User: What is the target, and where does this antibody Fv sit on it?

Target: MEISFKNQRAKEFYQSESALTGKYGVQMARKIGQRISELQAARTPQQLPRGARFHEHSGRREELFSVDLVHPRRLIVLPTCSYESWVEITSVQIYEVMDPH

Starting Fv: VH: EVQLQESGPSLVKPSQTLSLTCSVTGDLVEFNAWSWIRKFPGNKLEYMGYISTTGSTSYHPSLKSRISITRDTSKNQHYLQLSSVTTEDTATYYCANDDLDYWGEGTLVTVSA VL: DIVLTQSPATLSVTPGDSVSLSCRASQSILMNLHWYQQKSHESPRLLIKYALILQSGIPSRFSGSGSGTDFTLSINSVETEDFGMYFCQQDYSNPDTFGGGTKLEIK

In silico complex, binder last:
Amino acid sequence: MEISFKNQRAKEFYQSESALTGKYGVQMARKIGQRISELQAARTPQQLPRGARFHEHSGRREELFSVDLVHPRRLIVLPTCSYESWVEITSVQIYEVMDPH
Amino acid sequence: EVQLQESGPSLVKPSQTLSLTCSVTGDLVEFNAWSWIRKFPGNKLEYMGYISTTGSTSYHPSLKSRISITRDTSKNQHYLQLSSVTTEDTATYYCANDDLDYWGEGTLVTVSA
Amino acid sequence: DIVLTQSPATLSVTPGDSVSLSCRASQSILMNLHWYQQKSHESPRLLIKYALILQSGIPSRFSGSGSGTDFTLSINSVETEDFGMYFCQQDYSNPDTFGGGTKLEIK
């Protein structure tokens, strides 16, 4: 999928291995990098690994999606293309890491 | 829990440099982006700029010639400097994290002769 | 700069009324729109992230909607503690900008 970031400072953060490691630790930093690489390599969410659990972000949000990181944290993404079903999504914007609690 | 506290002078004379310190606890300055915001009389908010996780800065275009945002990772602080102040710079100054969900208490700075 | 236009400037209501506050962006900002409440002598408080996401500790009577250029903050059954200033903010493009605010006051 085509990948972008919500803004310039998010792009700088998610492209910095040292910043990710400092904020979240090595395990989370590696998982974040892994999920971003998987999102880039997949044409649509159907090609993502099962463990990524790409799905609509629960609650009142039907336009935002998430992929799993190290439990319980998730990476929030926004589709940036037209789609009728999530299997048609071909581009996403990385928003942030969230703890759903 | 992240906590932020502004410190510095409450009164500054015109043409001087305004210098404020933001002290951060509960997070590390070097692993986040940090913002400065000010509120003018009349309830107008202005985003002044940020320092990113890599130390790069971005400033409001109207302030770019007068503003400097810096950080000191050993003290876990970040700083605002605004040079050549006028009475129009009278405002309450806030420091905040990148997401603007943690704000300092704010400090009123009056520019007056 | 992306201009955020908030309307109305002042909204006078009785507790129990339901209200909607508007924020319009001068260009599309996708979902990069956030809502804040500021009461007298307090720092701004984040209510809603990314147009829709209600923040922890914020009452469920607050909700957000919209995308692109038109955004709405809704308060269902206003309570006395809700009176104060409301601001929208965008972080899509540098510099970040705030709307001019809406004052919610008692009628």

Expert: It is killer suppression protein HigA from the Parcubacteria group, possibly a single domain. The site spans helices bearing Arg9, Glu12 and Lys23, strands bearing Leu78, Tyr95 and Glu96, and the Lys6 loop. Binder residues are marked HC or LC, the rest are the target's, and numbering is sequential along each chain. All structures and effects here are predicted, with no binding measured.

User: In the model, does HC S52R + LC N32L+Y50F+N94D tighten or loosen the complex?

Expert: It loosens it greatly, leaving no reliable pose. In the parent, HC Ser52 hydrogen-bonds to Glu12, LC Asn32 to Tyr95 and the Lys6 backbone, and LC Tyr50 to Lys6 and Glu96. Losing several polar anchors together may be too much.

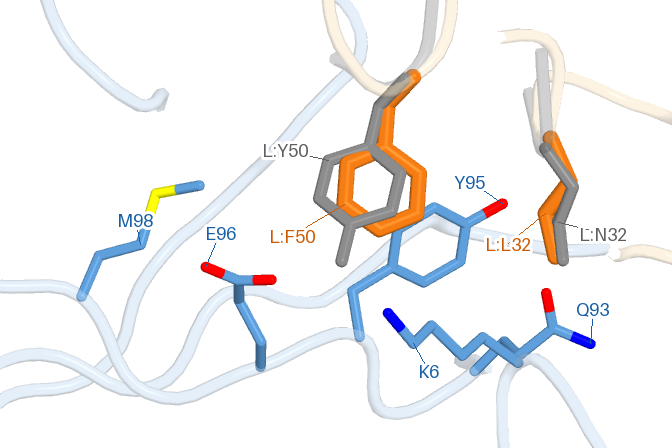
LC Y50F+N32L on the parent's pose near Lys6, Tyr95 and Glu96, with old side chains gray, new ones orange and target residues blue. The close-ups each come from a single predicted structure, whose polar contacts are dashed; the discussion ignores those that don't recur across predictions.

User: What does HC S56K + LC L30I do to predicted affinity?

Expert: It reduces it sharply, with no dependable docking. Lysine may be too long to replace the HC Ser56 hydrogen bond to Glu12, and isoleucine's branching could disturb LC Leu30's packing against Leu78.

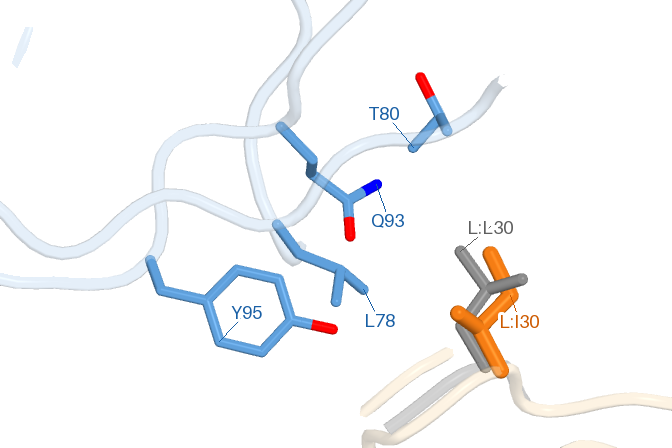
LC L30I on the parent's pose near Leu78 and Tyr95.

User: Relative to the parent, is LC M31L+N94D a tighter or looser binder?

Expert: Far looser in the prediction, with no convincing pose. LC Met31 lies against Leu78 and Tyr95, where leucine may lack the reach. LC Asn94 only grazes Gln8 and Arg9.

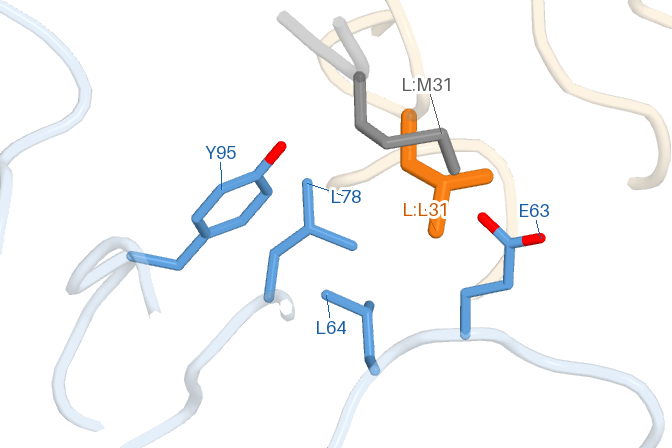
LC M31L near Leu64, Leu78 and Tyr95.

User: How is binding affected by HC F31R+Y50G + LC M31N+Y50F?

Expert: Very negatively; the model cannot settle on a complex. HC Phe31 covers Gly22 and Lys23, HC Tyr50 rests on Arg9, and LC Met31 on Leu78 and Tyr95. Altering all that packing while deleting the LC Tyr50 hydroxyl probably leaves too little support.

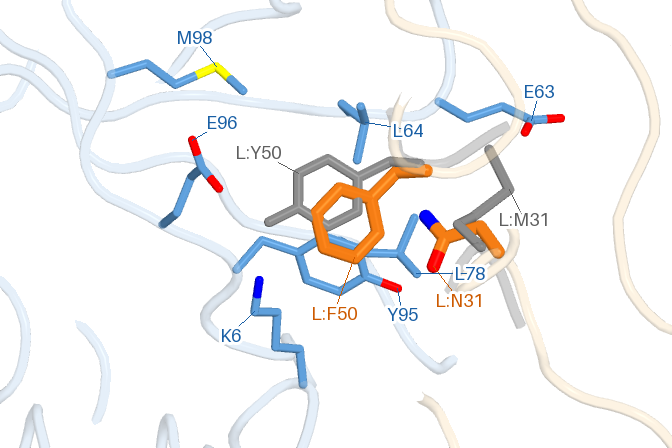
LC Y50F+M31N on the parent's pose near Lys6, Leu78, Tyr95 and Glu96.

User: I only have budget for better binders. Does HC T53Y+S56H+D98N + LC D91L qualify?

Expert: It doesn't; predicted binding plunges and the pose is uncertain. The salt bridges from HC Asp98 to Arg9 and LC Asp91 to Lys6 are removed, while larger rings may crowd the helix at Glu12 and Ala19.

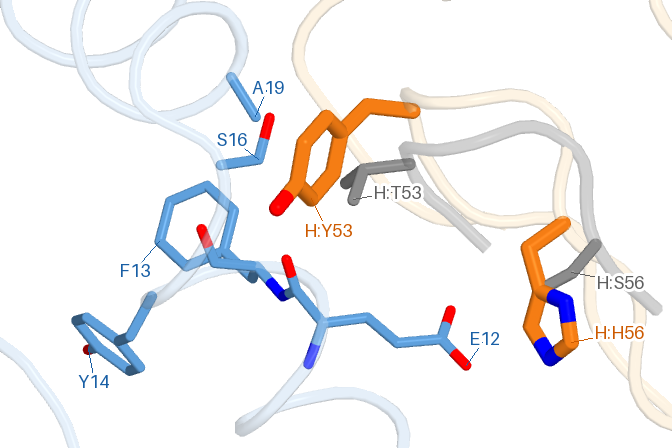
HC T53Y+S56H on the parent's pose near Glu12, Phe13 and Ala19.

User: Does HC N32D+D98G tighten or loosen the modelled complex?

Expert: It tightens it greatly, and this becomes the parent. At HC 32, a hydrogen bond to Lys23 becomes a salt bridge, as suits an acid facing lysine. HC Gly98 gives up the Arg9 salt bridge but hydrogen-bonds to that residue through its backbone, and HC Phe31 gains Ala19. Either mutation could drive the gain.

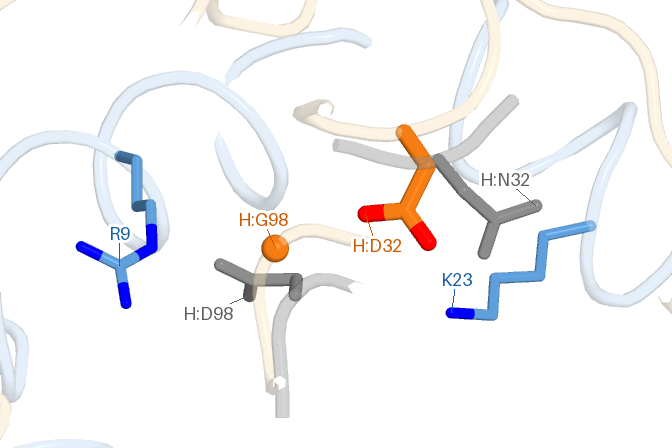
HC D98G+N32D near Arg9 and Lys23.

User: What does HC D99N + LC N94D do to affinity?

Expert: It plainly raises predicted affinity, so both mutations carry forward. HC Asp99 pairs with Lys6 but sits near the like-charged Glu96; asparagine keeps a hydrogen bond to Lys6 and presumably eases the repulsion. LC Asp94 only brushes Arg9. Elsewhere, HC Asp27 gains a salt bridge to Lys23, and LC Asp91 loses a hydrogen bond to Asn7.

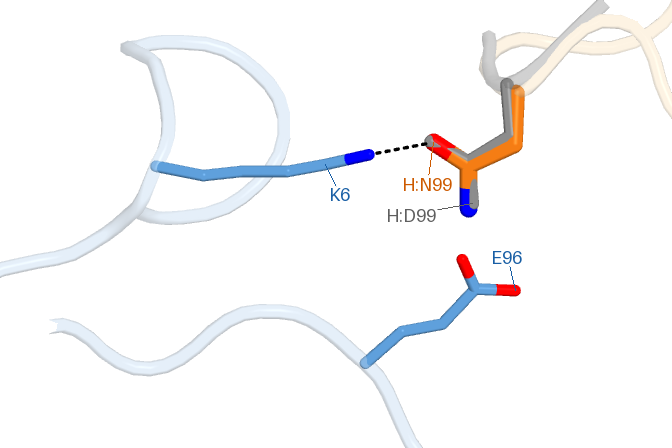
HC D99N near Lys6 and Glu96.

User: Is HC F31Y + LC S93T tighter or looser than the parent?

Expert: Neither; computed affinity is about equal, and the parent stays. HC Tyr31 keeps the packing on Gly22 but not on Ser18 or Ala19. LC 93 makes no lasting contact either way.

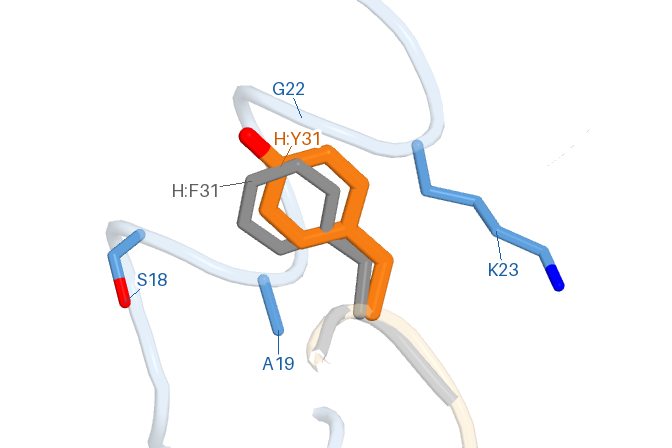
HC F31Y near Ser18, Ala19 and Gly22.

User: How does binding respond to HC F31Q+T54H + LC K49E+D96E?

Expert: Very negatively in the model, which finds no trustworthy pose. LC Lys49 forms a salt bridge with Glu96, so glutamate there probably repels. The HC Phe31 packing, the HC Thr54 hydrogen bond to Glu12 and the LC Asp96 bridge to Arg9 may also suffer.

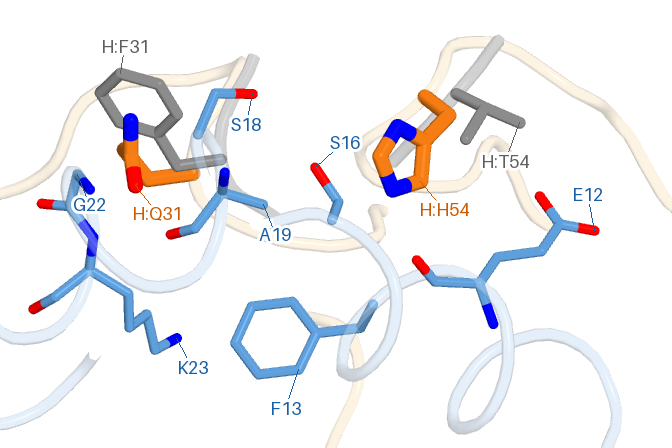
HC F31Q+T54H on the parent's pose near Glu12, Ala19 and Gly22.

User: Does HC F31Y+D32N+G98D+N99T qualify as a better binder?

Expert: It doesn't; predicted binding falls steeply, with no stable placement. It undoes the earlier pair, removing HC Asp32's salt bridge to Lys23 and restoring a side chain beside Arg9. HC Thr99 may also be too short to reach Lys6.

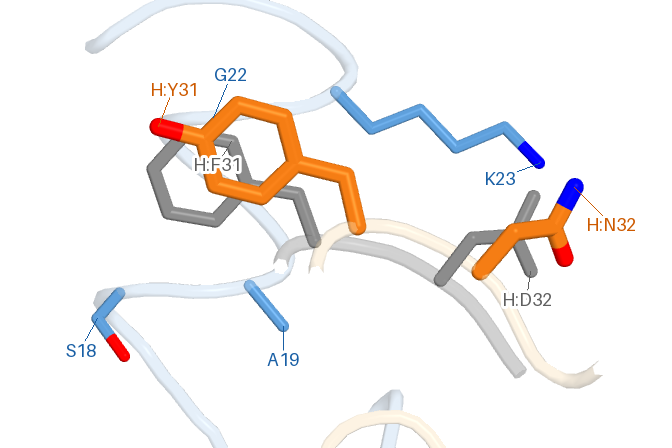
HC F31Y+D32N near Ala19, Gly22 and Lys23.

User: Does HC S52H+D101H tighten or loosen the complex?

Expert: It loosens the modelled complex greatly, and the pose is unresolved. Removing HC Asp101's charge near Glu96 looks helpful, but histidine may not fit where the small HC Ser52 hydrogen-bonds to Glu12.

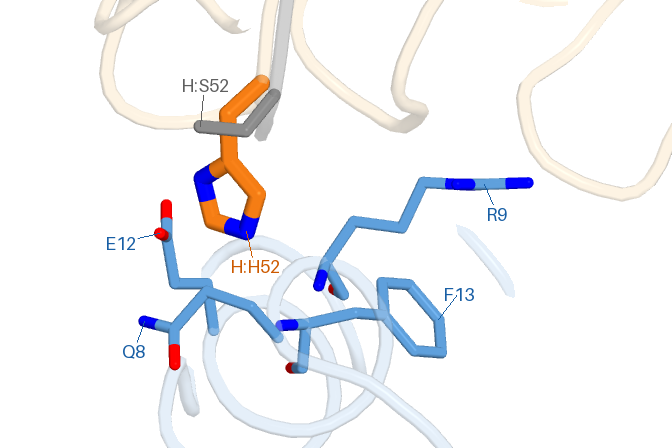
HC S52H on the parent's pose near Arg9 and Glu12.

User: What does LC N32V+Y92F do to affinity?

Expert: It leaves predicted affinity about level, so the parent stays. LC Val32 trades hydrogen bonds for packing on Lys6 and Tyr95, and LC Asp91 gains a salt bridge to Arg9, perhaps compensating. LC 92 remains peripheral.

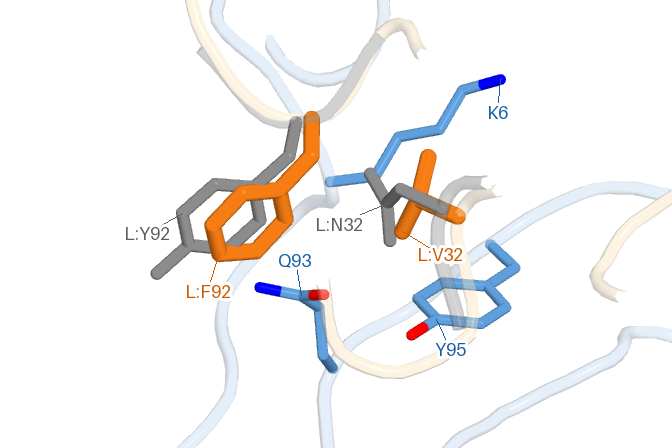
LC N32V+Y92F near Lys6, Gln93 and Tyr95.

User: Is HC Y50F + LC K49S tighter or looser than the parent?

Expert: Much looser by prediction, with no credible docking. Serine cannot reproduce LC Lys49's salt bridge to Glu96 and probably misses Met98 too. HC Tyr50, which rests on Arg9, loses only its hydroxyl, though that could also matter.

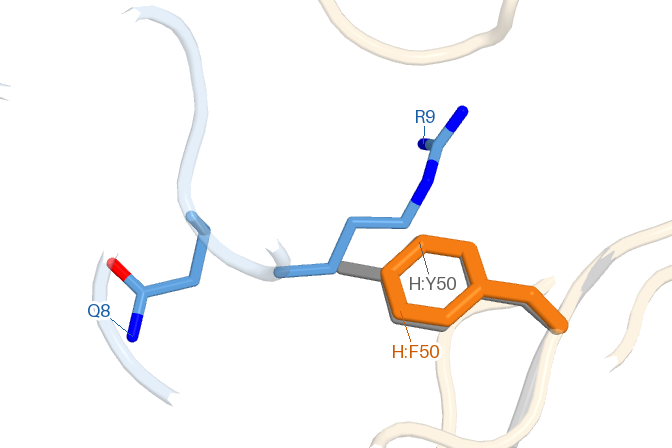
HC Y50F on the parent's pose near Gln8 and Arg9.

User: How is binding affected by HC F31Y+T53V + LC M31K+L52I?

Expert: Positively, with a clear predicted gain that makes this the parent. HC Val53 packs against Glu12, Phe13 and Ala19, where threonine only skims the helix. LC Lys31 preserves methionine's packing on Leu64, Leu78 and Tyr95, and hydrogen-bonds to the Glu62 backbone. LC Ile52 adds Glu62 contact, HC Tyr31 keeps only Gly22, and HC Asn99 now also bonds to Glu96. Fuller packing may explain the gain, but no mutation is isolated.

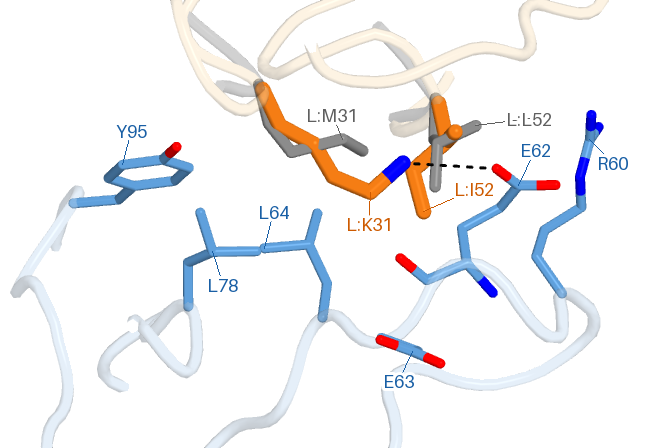
LC M31K+L52I near Glu62, Leu64, Leu78 and Tyr95.

User: Does HC Y31D+V53Y qualify for my budget?

Expert: It doesn't; predicted binding plainly drops. HC Asp31 touches Gly22 and Lys23 without forming a salt bridge. HC Tyr53 adds Ser16 contact and a hydrogen bond to the Glu12 backbone, and LC Asp94 bridges to Arg9. However, HC Ala33 loses its packing on Arg9, HC Thr54 its packing on Glu12, and HC Asn99 its bond to Glu96. The bulky ring may displace its neighbours.

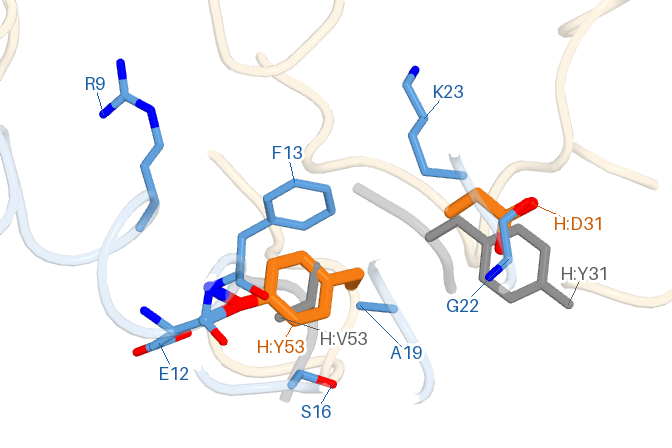
HC V53Y+Y31D near Glu12, Phe13, Ala19 and Lys23.

User: Does HC D101A + LC L30Y tighten or loosen the modelled complex?

Expert: It loosens it severely, and no pose is well supported. Alanine removes the like charge near Glu96, but tyrosine may be too large where LC Leu30 meets Leu78. HC Asp101 could also have a structural role that these contacts don't reveal.

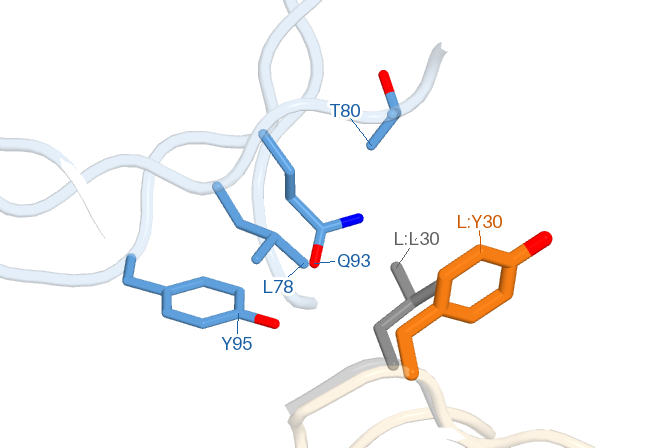
LC L30Y on the parent's pose near Leu78, Thr80 and Tyr95.

User: Which design is best overall?

Expert: The one carrying HC F31Y+N32D+T53V+D98G+D99N + LC M31K+L52I+N94D. It has a confidently modelled interface and is predicted to bind far better than the start.

Final Fv: VH: EVQLQESGPSLVKPSQTLSLTCSVTGDLVEYDAWSWIRKFPGNKLEYMGYISVTGSTSYHPSLKSRISITRDTSKNQHYLQLSSVTTEDTATYYCANGNLDYWGEGTLVTVSA VL: DIVLTQSPATLSVTPGDSVSLSCRASQSILKNLHWYQQKSHESPRLLIKYAIILQSGIPSRFSGSGSGTDFTLSINSVETEDFGMYFCQQDYSDPDTFGGGTKLEIK

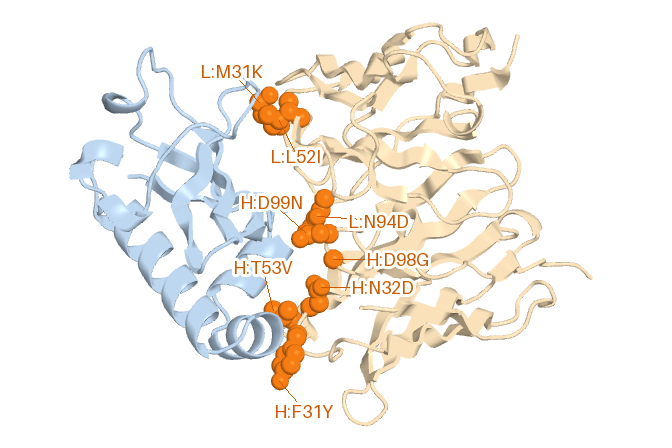
The whole final complex, with the target pale blue, the binder pale orange and side chains that differ from the start as orange spheres.

User: What does this target want from a binder?

Expert: The predictions favor matched charges: HC Asp27 and HC Asp32 at Lys23, LC Asp91 at Lys6, LC Asp96 at Arg9, and LC Lys49 at Glu96. Between the oppositely charged Lys6 and Glu96, they favor neutral hydrogen bonders, HC Asn99 and LC Tyr50. Along the helix, they favor small hydroxyls at HC 52 and HC 54 for Glu12, compact hydrophobic HC Val53, and HC Gly98 beside Arg9. The Leu64, Leu78 and Tyr95 patch suits aliphatic packing from LC Leu30, LC Ile52 and the long LC Lys31.

They disfavor bulky residues around Glu12, replacing LC Leu30, and losing LC Lys49's charge or LC Tyr50's hydroxyl. Since every design combines mutations, each single-position preference remains an inference.